The target is a phosphoesterase from Coriobacteriia.

Target sequence: MLVGLVSDTHGTLPSGVARVFSRCQRILHAGDVGSLEVLRELESIAPADAVAGNMDGALTGVLDELLRVTLAGANVIVAHRLEEALRAHRASPADVLVVGHTHVPMVERREGVLVVNPGSVSRPRSAAGATVGVLEIAARGAIARIVAV

Starting binder sequence: MTLRVYRKSSKSSEWEYFLSVEVRSDSFEDIVFFVFFAILIFGNDDDFDDDDDDGEFDNYKIEPVQ

The two are predicted to dock like this:
């Protein structure tokens, strides 16, 4: 299953995201969405789920702070901050953690689990610039890539 | 097991990070499958390009994480 990963949009979604996510079957947003318009734009590409970030105060009644989903037989936790995702993982282990907040893309293993941060599309803090993630996920493994947009 | 895959473009002599593969088994067959599948799906799939693809599969390097 091909999954689009995006975070820290802060109310805008670059046009390149739709092209990168064109073959994705699902989209996960790791918070700091900024506006419901971003979610509507993502939903026009594929079914999208989002968590609230620290800057989403106006959306907290609409968005959960943490999501657990099962995709292609793998358990995925989505949370805005890495510490929250790791805490949830310790309580009930997952196969992949999707996080945001730092605006810096990351694909690393932490506490025995794959962690993916797609970076930020609007306010990047890395030399890679605006980025998203693409995750091919299955029960026996996953492939994670960071893509410039 | 987590593997980092690097690639070297036909225009550059430098290795760049391409993607990571997580395999939840120690099976050599699963490792080969996921690495091959990653290169097949993503190796020539840049949305902006008409890049040459000659020898792209020959320009990959795989490193275990940790």
């Amino acid at each position: 299953m091909l999954v689009g990963l995006v975070s820290d949009t802060h109310g805008t979604l670059p046009s390149g995201v739709a092209r990168v996510f064109s073959r994705c079957q699902r989209i996960l947003h790791a918070g700091d969405v900024g506006s419901l318009e971003v979610l509507r734009e993502l939903e026009s590409i594929a079914p999208a789920d989002a968590v609230a970030g620290n800057m989403d105060g106006a959306l907290t009644g609409v968005l959960d702070e943490l999501l657990r989903v099962t995709l292609a037989g793998a358990n995925v936790i989505v949370a805005h901050r890495l510490e929250e995702a790791l805490r949830a993982h310790r309580a009930s282990p997952a196969d992949v953690l999707v996080v945001g907040h730092t605006h810096v893309p990351m694909v690393e293993r932490r506490e025995g689990v794959l962690v993916v941060n797609p970076g930020s599309v609007s306010r990047p803090r890395s030399a890679a610039g605006a980025t998203v993630g693409v995750l091919e996920i299955a029960a026996r493994g996953a492939i994670a890539r960071i893509v410039a947009v | 097991m987590t593997l980092r895959v690097y690639r070297k473009s036909s225009k550059s002599s430098e290795w760049e990070y391409f993607l990571s593969v997580e395999v939840r088994s120690d099976s050599f067959e699963d490792i080969v499958f996921f690495v091959f599948f990653a290169i097949l799906i993503f190796g020539n799939d840049d949305d902006f390009d008409d890049d040459d693809d000659d020898g792209e599969f020959d320009n990959y390097k795989i490193e275990p994480v940790q």

The structures and effects described here all come from computation, so they are plausible predictions that no experiment has checked.

Trial 1 makes D47->Q + Q66->W in the starting binder, the initial incumbent, and predicted binding is essentially unaffected. Both positions lie in binder loops. Neither design settles into a reliable placement on the target, so there are no contacts to compare, and the mutations are set aside.

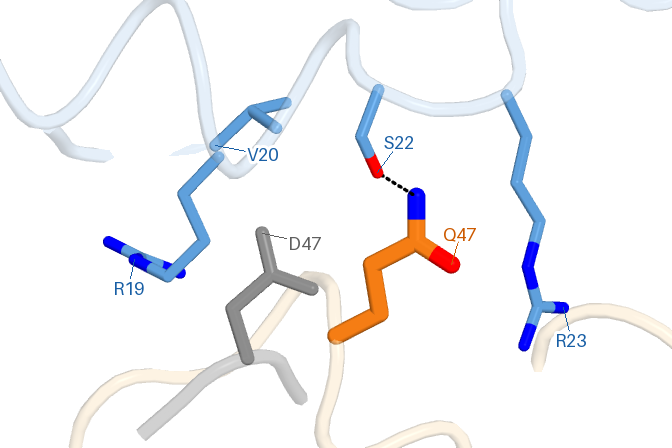
The D47->Q site near target R19, V20, S22 and R23, with the old side chain in gray, the new one in orange and target residues in blue. In every panel, a dashed line is a polar contact in that particular model; some don't hold up in repeat predictions, and the text doesn't count them.

In the F18->N variant of trial 2, predicted recognition of the target is poorer than in the incumbent. A large aromatic side chain on the binder's second strand becomes a small polar amide. The placement is uncertain before and after, so no particular contact can be blamed.

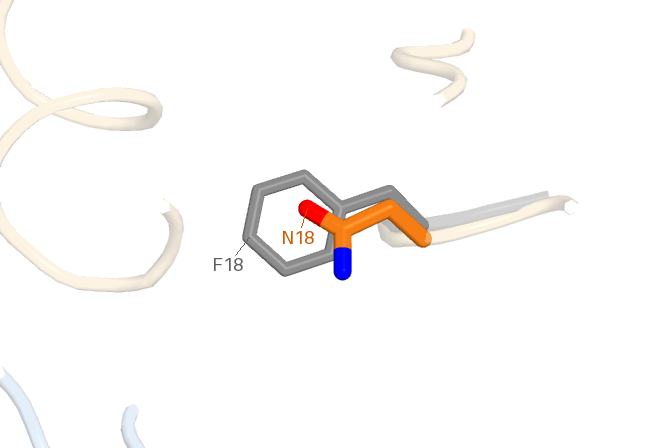
F18->N, with the old binder laid onto the new pose and no target residue near enough to draw.

Under F37->Y, in trial 3, the modelled interface becomes neither stronger nor weaker. From the binder's helix, the tyrosine hydrogen bonds to target E136 and rests against I143, whereas the phenylalanine had no dependable position. Although these contacts look reasonable, they bring no clear gain, and the starting design stays.

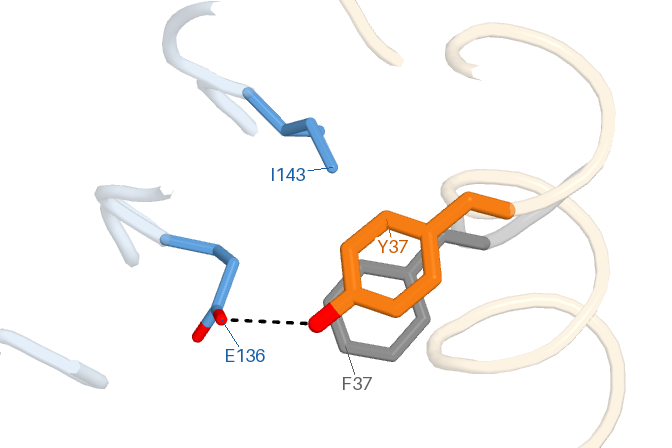
F37->Y beside target E136 and I143.

Consider F18->A, trial 4. Relative to the incumbent, predicted affinity is lowered. The binding geometry is again unresolved, but since asparagine and alanine both fall short, the bulk or the ring of binder F18 may matter, whether for the fold or for the interface.

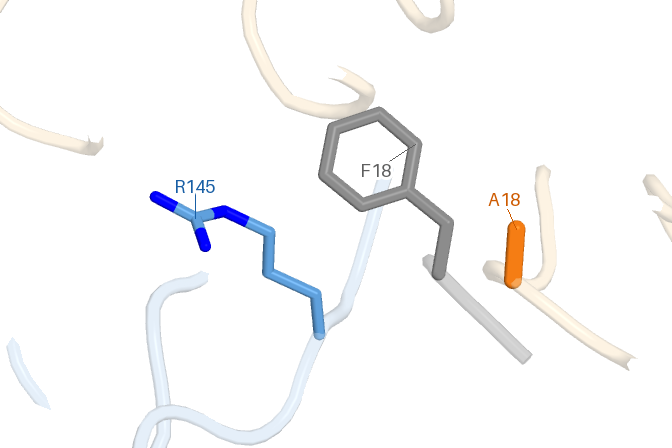
F18->A near target R145.

Trial 5 tries D30->Q, and predicted binding suffers. The mutation removes a negative charge from the binder's helix and lengthens the side chain. With neither version docked convincingly, contacts cannot tell us which change matters.

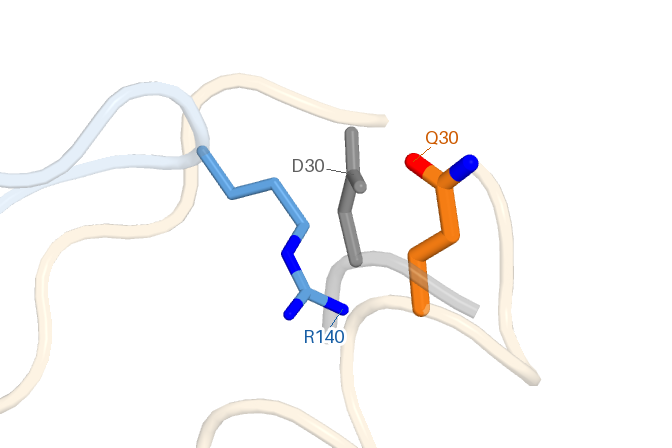
D30->Q near target R140.

In trial 6, the D30->E variant is predicted to recognize the target less well than the incumbent, and it too lacks a settled placement. Glutamate keeps the charge, so charge alone cannot account for both results at position 30. The shorter reach of aspartate may be what suits this site.

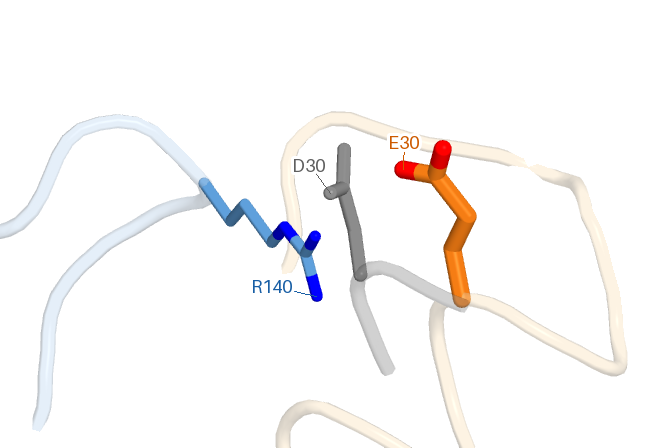
D30->E near target R140.

Under V65->K, in trial 7, the predicted strength of the interface stays about the same. A hydrophobic residue in the binder's C-terminal tail becomes a positive one, but the binder still finds no definite seat on the target. The mutation is not kept.

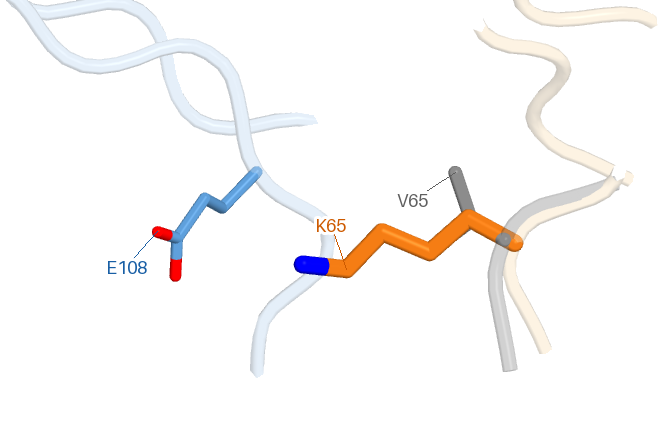
V65->K near target E108.

Consider R24->K, trial 8. Predicted affinity is raised greatly, and this design becomes the incumbent. The arginine version had no trustworthy placement. Now K24, in a binder loop, forms a salt bridge with target D95 and lies against D95, A139 and R140. It also hydrogen bonds to the backbone of A139, while its own backbone pairs with that of R140. Both side chains are positive, so the likely difference is shape: the compact amine of lysine may fit among these target loops where the broad guanidinium of arginine does not.

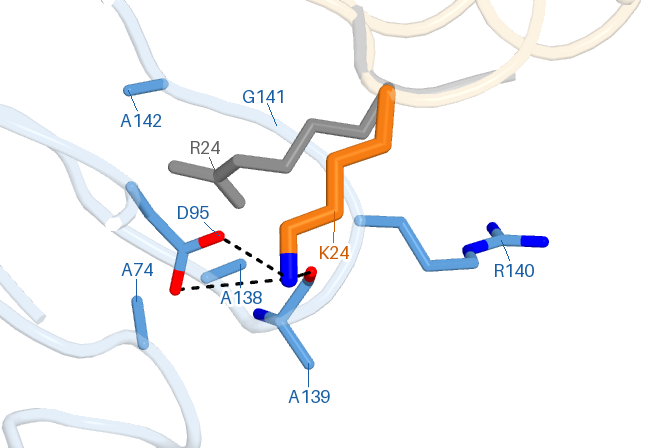
R24->K among target D95, A139, R140 and their neighbors.

With T2->Y + F18->Q, in trial 9, predicted binding suffers badly. In the incumbent, T2 on the binder's first strand hydrogen bonds to target R109, and F18 lies against target R145. After the mutations, the complex no longer has a well-defined arrangement. Losing F18 fits the earlier results at that position, but this pair cannot separate its effect from that of the bulkier residue at position 2.

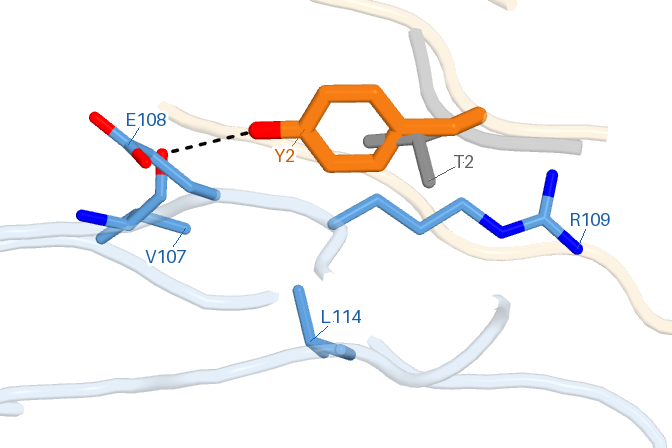
T2->Y near target V107, E108, R109 and L114.

In the F48->Y variant of trial 10, predicted recognition is far poorer than in the incumbent. F48 reaches from a binder loop to nestle against target V20, R23 and V134, and with tyrosine the binder's placement becomes uncertain. The only addition is a hydroxyl, which suggests a snug, largely nonpolar site with no room or no partner for it.

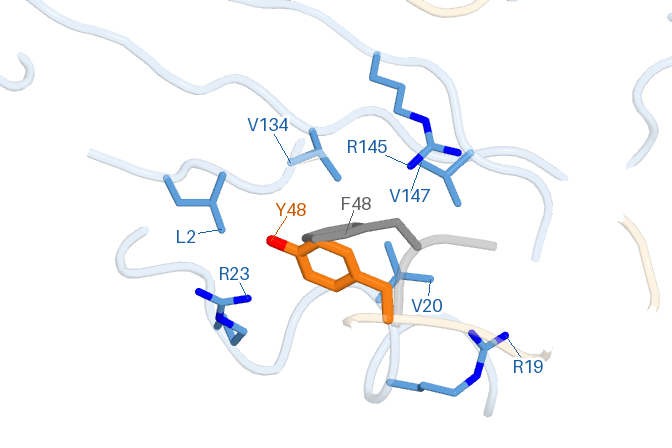
F48->Y among target V20, R23, V134 and nearby residues.

Under L19->F, in trial 11, the modelled interface becomes much weaker. L19, on the binder's second strand, sits against target I143 and R145, while the phenylalanine variant has no reliable binding geometry. Both residues are hydrophobic, so the larger, rigid ring probably fits poorly in a space that suits leucine.

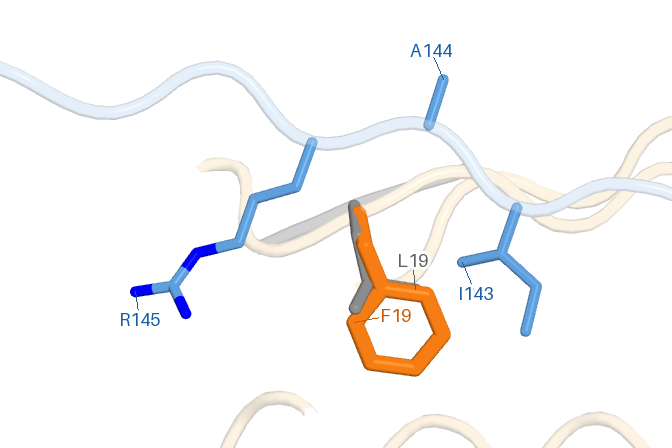
L19->F beside target I143, A144 and R145.

Consider F37->R, trial 12. Predicted affinity is raised, and the mutation joins K24 in a new incumbent. F37 merely leaned on target E136. Arginine keeps that contact, adds a salt bridge to it and reaches target I143 as well. Elsewhere, binder F34 gains contact with target A138, and binder F42 loses contact with target L2. Pairing the acid with a positive charge is the likely benefit. Tyrosine reached both E136 and I143 without a gain, although it was tested before K24 was present.

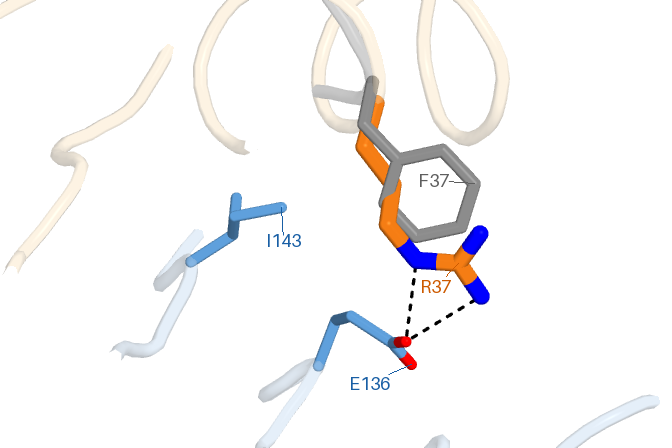
F37->R beside target E136 and I143.

Trial 13 brings E22->L + D50->G, and predicted binding improves, so both are carried into the next incumbent. On the binder's second strand, E22 formed a salt bridge with target R109 and touched L114. Leucine gives up the bridge, rests on both L114 and A142, and preserves the backbone hydrogen bond to A142. In the binder's loop, glycine gives up the salt bridge from D50 to target R19 and only grazes that residue. Better nonpolar packing or a more flexible loop could outweigh the lost charge pairs, but neither mutation is tested alone.

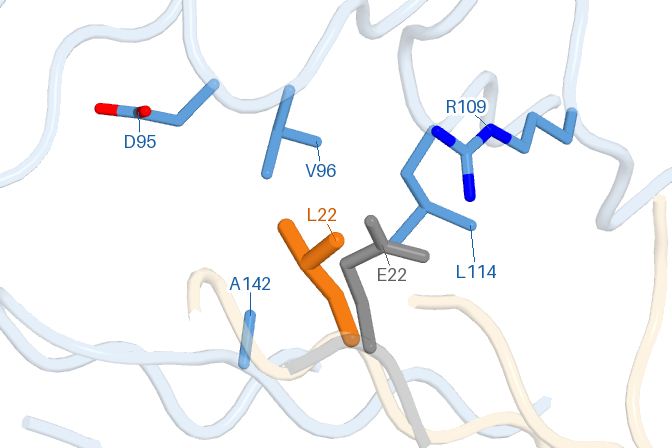
E22->L near target D95, V96, R109, L114 and A142.

In trial 14, the R7->D variant is predicted to recognize the target far less well than the incumbent. R7, on the binder's first strand, lies close to the like charge of target R145, so an acid might seem a natural choice. Yet D7 makes no lasting contact with the target. Binder L22 picks up target D95, but binder D45 and D47 lose their salt bridges to target R23, and F48 comes away from V20. Perhaps R7 helps hold the binder's acidic loop in position, and another negative charge disturbs it.

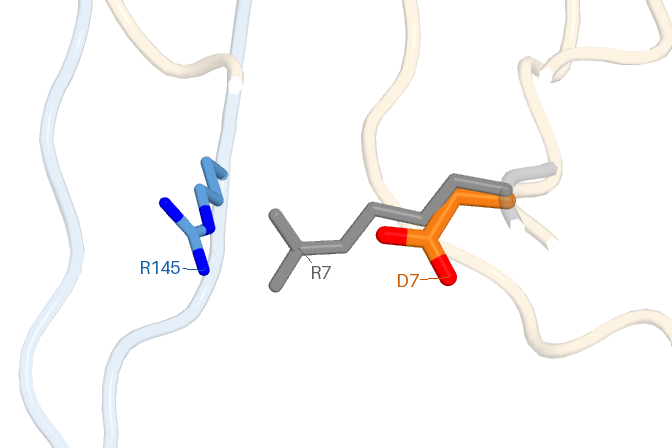
R7->D near target R145.

Under F18->L + S20->A, in trial 15, the modelled interface becomes much weaker. These second-strand binder residues had supplied packing against target R145 and a backbone hydrogen bond to A144, respectively, and the variant has no dependable placement. Alanine can make the same backbone bond as serine, so suspicion falls on the lost ring, though the pair alone cannot establish that.

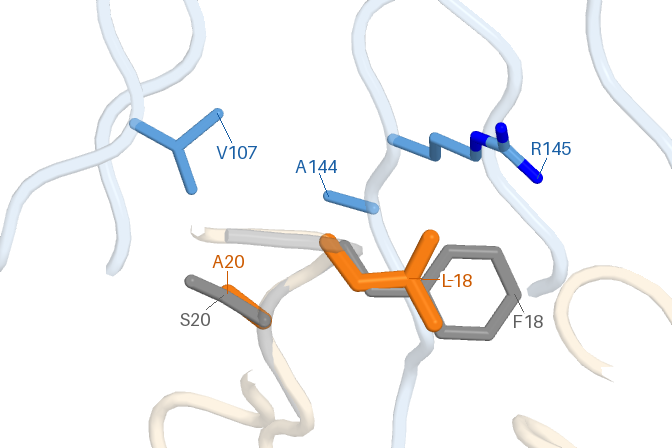
F18->L + S20->A near target V107, A144 and R145.

Consider R4->N + S20->D, trial 16. Predicted affinity is lowered sharply. Binder R4, on the first strand, only brushed target V107, and asparagine has no persistent contact. D20 retains the backbone bond to target A144 and now presses against V107. A carboxylate beside a nonpolar side chain may be costly, or R4 may support the binder's own sheet, but these modest contact changes do not settle the cause.

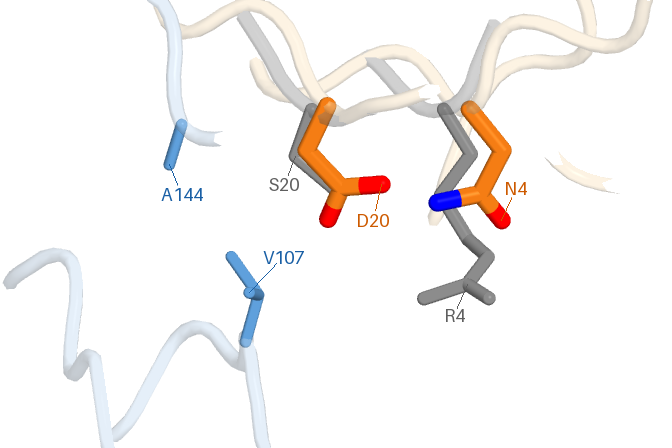
R4->N + S20->D near target V107 and A144.

With F33->Y, in trial 17, predicted binding is about unchanged. Neither residue at this position in the binder's helix engages the target consistently, which may be why the hydroxyl is tolerated here, unlike at position 48. Binder L22 gains contact with target D95 to no evident benefit, and the incumbent stands.

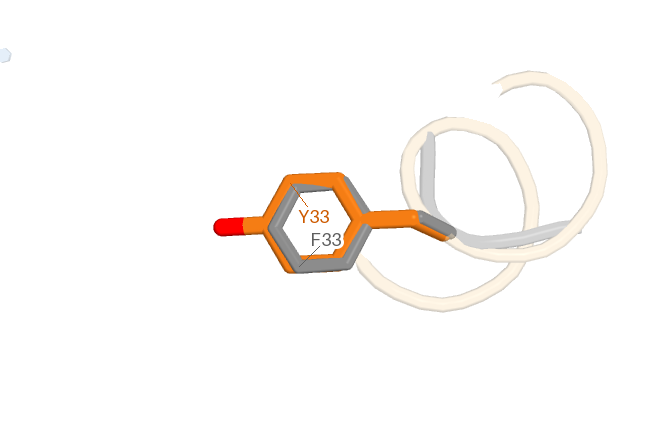
F33->Y, with no target residue near enough to draw.

In the F18->L variant of trial 18, predicted recognition is far poorer than in the incumbent. Leucine still touches target R145, but binder K24 loses its packing against A139, and binder D45 and D47 lose their salt bridges to R23. This mutation alone could therefore account for trial 15. Since small, polar and aliphatic replacements all fare worse, the flat ring seems important, perhaps by lying against the arginine and steadying the whole binder.

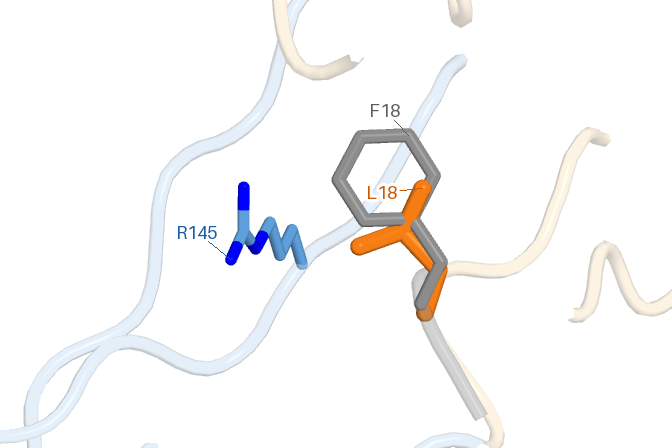
F18->L beside target R145.

The best design overall is the incumbent from trial 13, which carries E22->L + K24 from R24->K + F37->R + D50->G. It has a confidently modelled interface and is predicted to bind far better than the starting design.

Final binder sequence: MTLRVYRKSSKSSEWEYFLSVLVKSDSFEDIVFFVFRAILIFGNDDDFDGDDDDGEFDNYKIEPVQ

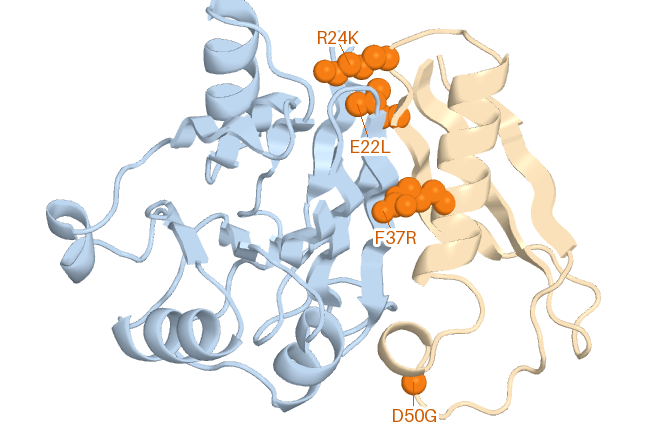
The final complex, with the target in pale blue, the binder in pale orange and the side chains that differ from the start as orange spheres.

The predictions favor a binder that lays a strand along target residues 140 to 145, with backbone hydrogen bonds from binder positions 20, 22 and 24 to A144, A142 and R140. Target I143 is the nonpolar center, covered by binder L19 and V21 from the strand and by F34, R37, A38 and F42 from the helix. Around it, the favored side chains are phenylalanine at 18 against target R145, leucine at 19, and phenylalanine at 48 against target V20, R23 and V134. Leucine at 22 and glycine at 50 are favored as a pair.

At the edges, the predictions favor complementary charges of the right shape: lysine at 24 for target D95, arginine at 37 for E136, and aspartate at 30 for R140. Binder D45 and D47 pair with target R23, and D49 with R145, though none of these is mutated alone. The predictions argue against replacing the ring at 18, enlarging 19, adding a hydroxyl at 48, lengthening 30 or making 7 acidic, and they give reason for caution over T2->Y and over R4->N + S20->D. Even a substitution that looks conservative, or appears to relieve a repulsion, can unsettle modelled contacts far from the mutation.